Reshaping a minibinder against pyruvate synthase

The starting design is a 94-residue minibinder that meets its target, pyruvate synthase, through loops and two helices. All structures and binding outcomes here come from computation, and none has been measured.

Target sequence: MLSEIRWHGRGGQGAITAAQILAEAAYYHHDMYITASPSFGAERRGAPITASTRISDEKIRLRSQITKPDIVIVLDETLLKDVDVTAGLKDGGVLIINSSKRPEELNIKGNYKIVTADATKVALDLDLRAAGLLVMNTPILGAVVKATDLGISLEDIQATIKRHFPGKPGERNAEAAQKTHEITMIE

Starting design: MTQEELFKEYKKAFKKLLKEAEKSEETGEGYSVQIPDVPSDFIPENDEDFFLSRLAVAILELAAAQATKKEIKAAFKEIFEEWGYDFSELYEED

The binder's loop from Ser40 to Glu45 lies along the target's Ala36, Tyr27 and Tyr28. Its second helix passes over target Ile16 and Thr17, the next loop meets target Arg45, and its third helix reaches target Ala131 and Pro166. Mutations always refer to the binder, and each candidate is built from and compared with the best design so far.

Problem: What do N46W, A65E and E71Y do? Binder Asn46 grazes target Arg163, Ala65 brushes target Gly11, Gly12 and Arg45, and Glu71 forms a salt bridge with that Arg45.

Solution: Predicted affinity decreases sharply. Trp46 finds no lasting partner, Glu65 presses against target Gly12 and Leu133, and Tyr71 trades the salt bridge for contact with target Ala131 and Leu133. Lost charge pairing and crowding at position 65 are plausible causes.

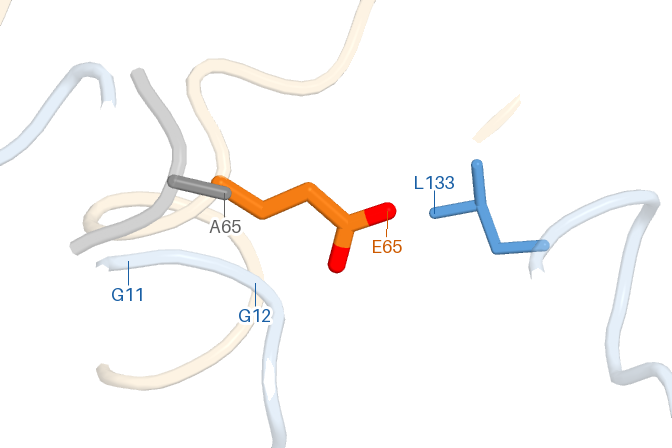
A65E beside target Gly11, Gly12 and Leu133, with the old side chain gray, the new one orange and target residues blue. These views use one predicted model apiece and draw its polar contacts as dashes; the discussion ignores those that don't recur across predictions.

Problem: How do V33I, V57L and W83F fare? Binder Val33 has no steady partner, Val57 rests on target Ile16 and Thr17, and Trp83 lies against target Pro166.

Solution: They are expected to enhance affinity and are carried forward. Leu57 additionally reaches target Gln20, Phe83 keeps the proline contact, and Ile33 stays uninvolved. The longer leucine may fill its space better, though its effect is not isolated.

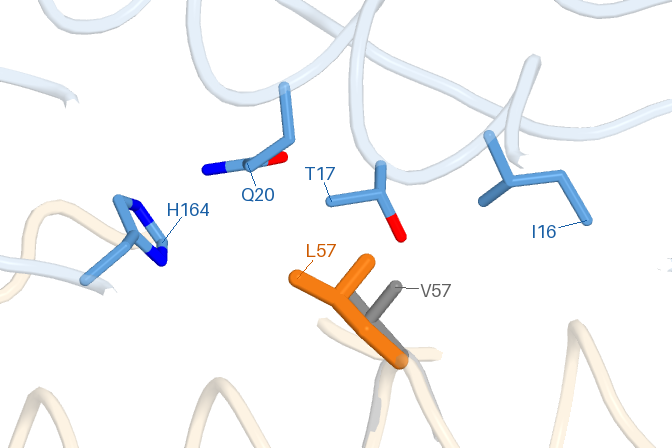
V57L with target Ile16, Thr17, Gln20 and His164.

Problem: What about N46E with A65N? Binder Asn46 only skims target Arg163, as Ala65 does target Gly11, Gly12 and Arg45.

Solution: The pair is expected to hurt. Glu46 forms no salt bridge. Asn65 settles against the glycines and hydrogen-bonds to target Arg45 through its own backbone, but binder Ser40 loses its backbone bond to target Ala36. Extra bulk at 65 may shift the binder.

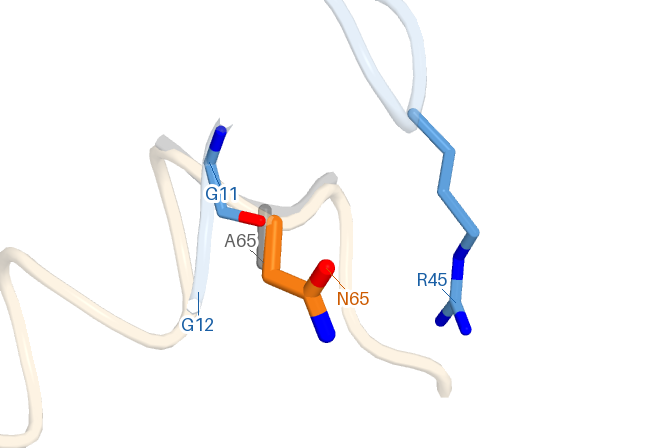
A65N with target Gly11, Gly12 and Arg45.

Problem: What follows from I43M, E61Y and T68Y? Binder Ile43 nestles against target Tyr27, Tyr28 and Ile34, and Thr68 grazes target Arg45. Binder Glu61 hydrogen-bonds to the backbone of target Gly14, Ile16 and Thr17, and to the threonine side chain.

Solution: Predicted affinity decreases greatly, and the binder cannot be placed reliably. Backbone amides at the start of a helix, as here, typically welcome a carboxylate, so losing Glu61 is a likely contributor.

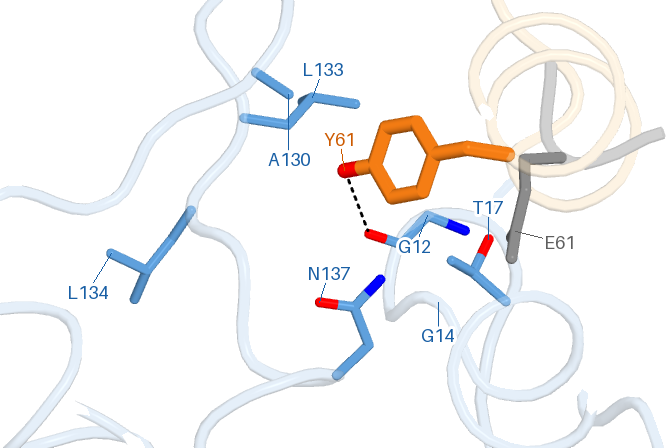
E61Y with target Gly12, Gly14, Thr17 and Leu133.

Problem: What happens with D47L, A65N and E78Q? Binder Asp47 now only brushes target Arg163, Ala65 skims the target's glycine loop, and Glu78 touches target Ala130 and hydrogen-bonds to the backbone of Ala131.

Solution: These are expected to reduce affinity severely, leaving no trustworthy binding arrangement to inspect. Glutamine may accept the backbone bond more weakly than glutamate, and Asn65 appears in a second setback, but the causes cannot be separated.

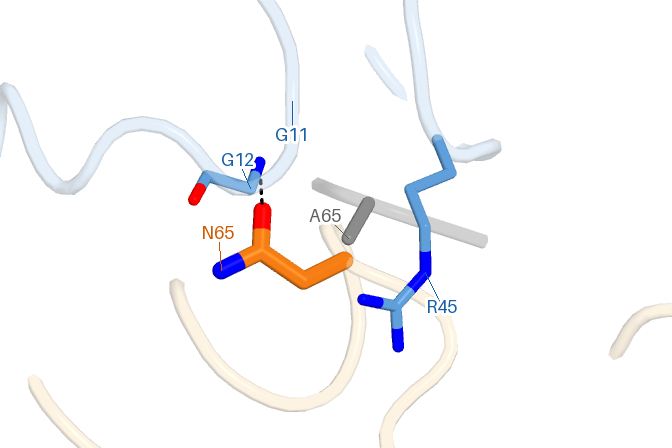
A65N near target Gly11, Gly12 and Arg45.

Problem: How do L60H, E78L and F83L compare? Binder Leu60 covers target Ile16, Pro38 and Phe40, Glu78 bonds to the backbone of target Ala131, and Phe83 meets target Pro166.

Solution: Predicted affinity decreases. His60 loses target Phe40, Leu78 touches Ala131 without a hydrogen bond, and Leu83 stays on Pro166. A polar ring on a greasy patch and a missing backbone bond could both be costly.

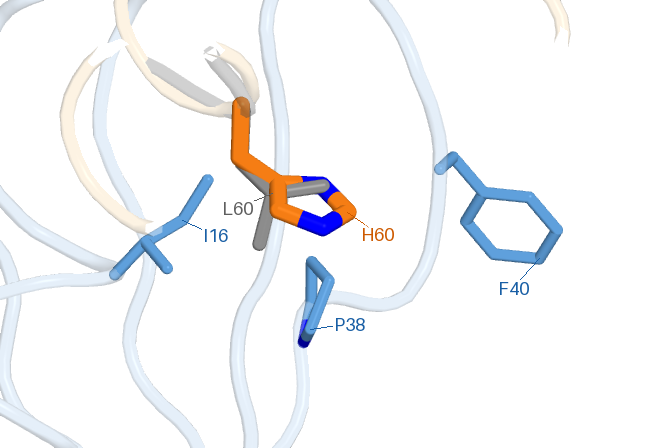
L60H with target Ile16, Pro38 and Phe40.

Problem: What comes of I43Y, F50E and E82F? Binder Ile43 sits against target Tyr27, Tyr28 and Ile34, Phe50 touches target Tyr28, Arg163 and His164, and Glu82 grazes target Phe165 and Pro166.

Solution: They are expected to hurt badly. Glu50 exchanges the ring's contacts for a salt bridge with target Arg163, Tyr43 loses target Tyr28, and Phe82 only brushes target Pro169. Binder Ser40 also loses its backbone bond, suggesting that the bulky tyrosine displaces the loop.

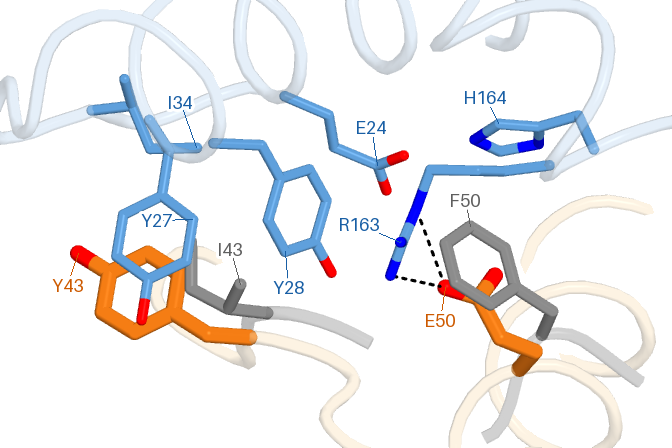
I43Y and F50E with target Tyr27, Tyr28, Ile34, Arg163 and His164.

Problem: What is the effect of S53M and A63L? Binder Ser53 makes only glancing contact with target Glu24 and His164, and binder Ala63 has no steady partner.

Solution: Predicted affinity increases, and both mutations are kept. Met53 reaches target Gln20, Leu63 meets target Phe40, and binder Ala74 gains contact with target Ala131. The larger nonpolar side chains probably bury surface that the small ones left open.

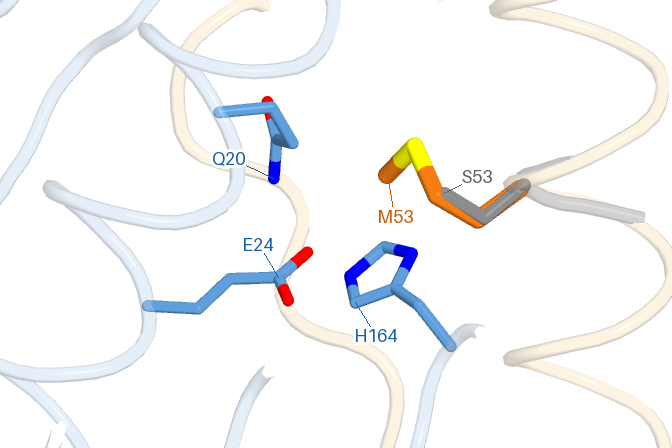
S53M with target Gln20, Glu24 and His164.

Problem: Where do E45K, F50K and F87P lead? Binder Glu45 grazes target Tyr28, Phe50 lies against target Tyr28, Arg163 and His164, and Phe87 makes no lasting contact.

Solution: This candidate is expected to enhance affinity and becomes the best design so far. Lys45 hydrogen-bonds to target Tyr27, binder Ile43 gains target Glu24, and binder Glu71 gains target Leu133, while Pro87 stays uninvolved. Yet Lys50 lies against the like-charged target Arg163, which loses its salt bridge with binder Asp47. The gains may outweigh this, but the contacts explain the result only partly.

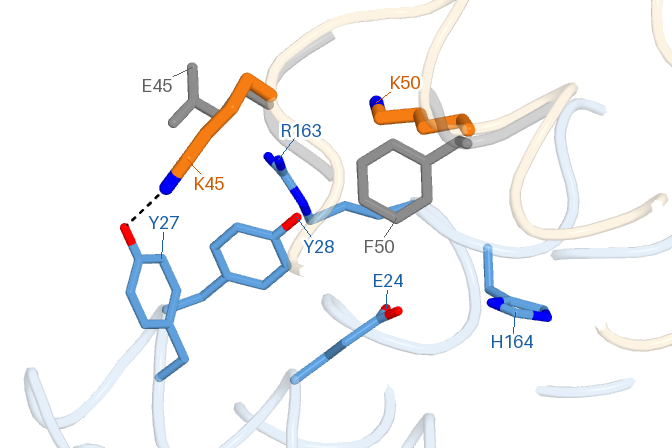
F50K and E45K with target Glu24, Tyr27, Tyr28, Arg163 and His164.

Problem: What do G30P, D49E and E82D bring? Binder Gly30 skims target Glu43, Asp49 has no steady partner, and Glu82 now rests on target Pro166 and Pro169.

Solution: Predicted affinity is essentially unchanged, so none is adopted. Pro30 meets target Ala42 and Glu43, the shorter Asp82 draws back from the prolines, and Glu49 remains uninvolved. Small gains and losses may cancel.

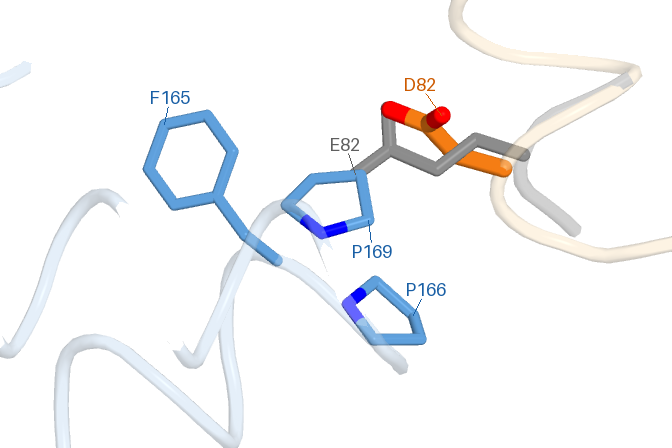
E82D with target Phe165, Pro166 and Pro169.

Problem: How do D41Y, E61K and E71F play out? Binder Asp41 and Glu71 form salt bridges with target Arg63 and Arg45 respectively, and binder Glu61 bonds to target Ile16 and Thr17.

Solution: They are expected to reduce affinity drastically, and no dependable complex emerges. Neither aromatic residue can form a salt bridge, and lysine's positive charge should suit backbone amides poorly. Any of these losses could be responsible.

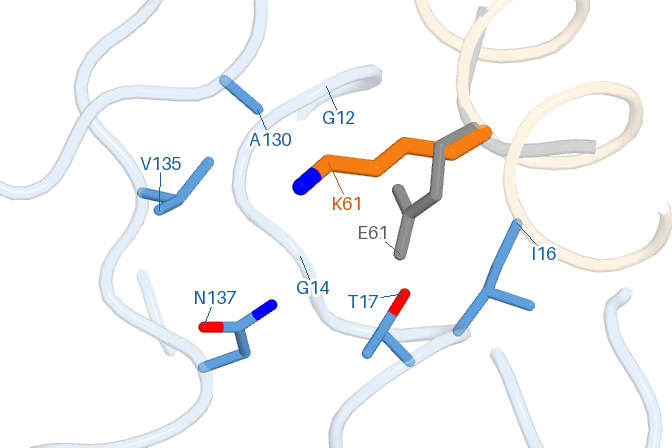
E61K, laid onto the earlier design's pose, with target Gly14, Ile16 and Thr17.

Problem: What about M53Q and L60M? Binder Met53 leans on target Gln20, and Leu60 on target Ile16 and Pro38.

Solution: The pair is expected neither to help nor to hurt appreciably, and is not kept. Gln53 hydrogen-bonds to target Glu24 instead, while Met60 retains leucine's partners and adds target Phe40. Methionine apparently preserves the nonpolar cover, and the new bond may offset the contact lost at 53.

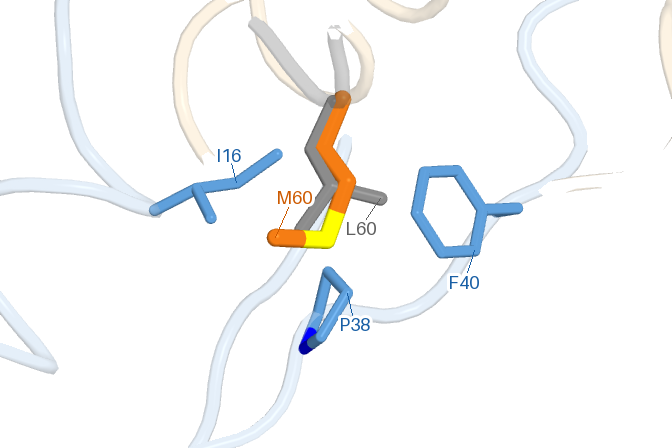
L60M with target Ile16, Pro38 and Phe40.

Problem: What results from K45R, R54Q and Q66E? Binder Lys45 bonds to target Tyr27, Arg54 lies against target His164 and Phe165, and Gln66 runs along target Glu43, Arg44 and Arg45.

Solution: Predicted affinity decreases steeply. The binder's new Arg45 finds no steady partner, and Gln54 hydrogen-bonds to target His164 but leaves Phe165. Binder Glu66 bonds to the backbone of target Arg45 while bringing negative charge beside target Glu43. Lost contacts and repulsion may both contribute.

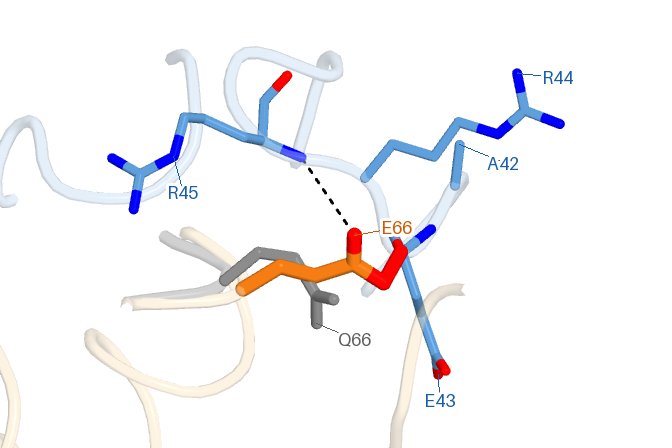
Q66E with target Ala42, Glu43, Arg44 and Arg45.

Problem: How do A65Q and A67Q fare? Both binder alanines lightly touch target Arg45, and Ala65 also skims target Gly11, Gly12 and Leu133.

Solution: They are expected to hurt substantially. Gln65 presses on the glycines and Gln67 makes only glancing contacts, while binder Glu71 and Ala74 lose target Leu133 and Ala131. The added bulk seems to pry the third helix away.

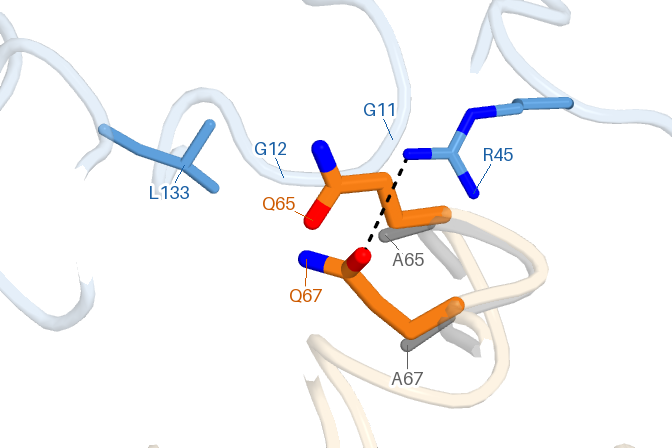
A65Q and A67Q with target Gly11, Gly12, Arg45 and Leu133.

Problem: What do S40E, L60A and Q66D change? Binder Ser40 bonds to target Ala36 and Arg63, Leu60 covers target Ile16 and Pro38, and Gln66 lines target Glu43, Arg44 and Arg45.

Solution: The set is expected to reduce affinity. Glu40 keeps the backbone bond and meets target Thr35 and Ser37, but drops Arg63. Ala60 falls short of target Pro38, and Asp66 loses target Glu43 despite an added bond to Arg45. The shorter side chains probably leave gaps.

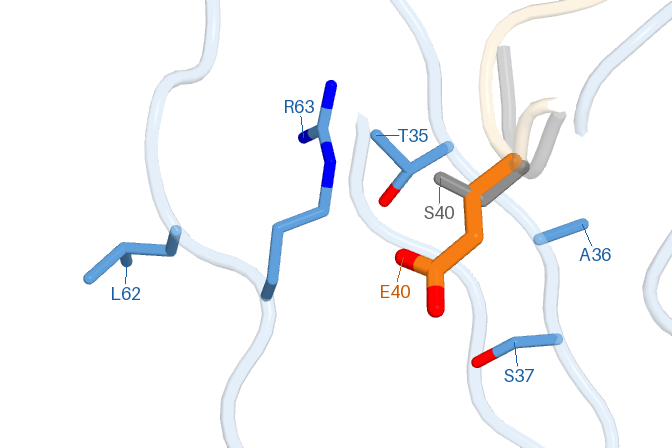
S40E with target Thr35, Ala36, Ser37 and Arg63.

Problem: What happens with I43P and L60A? Binder Ile43 touches target Glu24, Tyr27, Tyr28 and Ile34, while Leu60 covers target Ile16 and Pro38.

Solution: Predicted affinity decreases. Pro43 retains only the tyrosines, and Ala60 only Ile16. Binder Ser40 and Asp41 also lose their bonds to target Ala36 and Arg63, suggesting that proline distorts the loop.

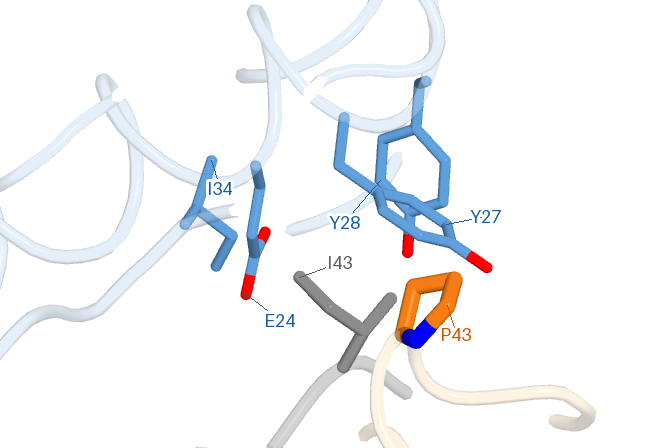
I43P with target Glu24, Tyr27, Tyr28 and Ile34.

The best design overall carries V33I, E45K, F50K, S53M, V57L, A63L, W83F and F87P. Its modelled interface is confident, and its predicted affinity is far above that of the starting design.

Final design: MTQEELFKEYKKAFKKLLKEAEKSEETGEGYSIQIPDVPSDFIPKNDEDKFLMRLALAILELLAAQATKKEIKAAFKEIFEEFGYDPSELYEED

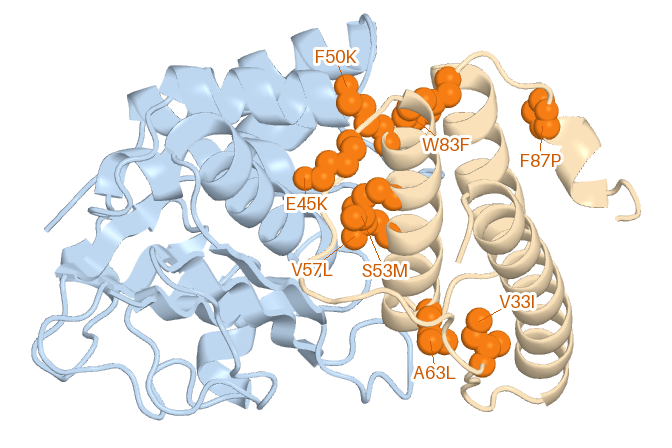
The whole final complex, with the target pale blue, the binder pale orange and side chains that differ from the start as orange spheres.

What does this target want from a binder? Because mutations came in groups, each preference is an inference. The predictions favor glutamate at binder positions 61 and 78 to meet the target backbone at Ile16, Thr17 and Ala131, and acids at 41 and 71 to pair with target Arg63 and Arg45. They favor isoleucine at 43 against target Tyr27 and Tyr28, with Ser40 bonded to target Ala36 and Lys45 to target Tyr27. Along the second helix, methionine or glutamine suits 53, arginine 54, leucine 57 and 63, and leucine or methionine 60. Glutamine at 66 and phenylalanine at 83 complete the interface.

The predictions argue against enlarging binder Ala65 beside the target's glycine loop, putting alanine or histidine at 60, placing an acid at 66, or replacing Ile43 or the anchoring acids. Pairing charges with target Arg163 appears less important than preserving these features.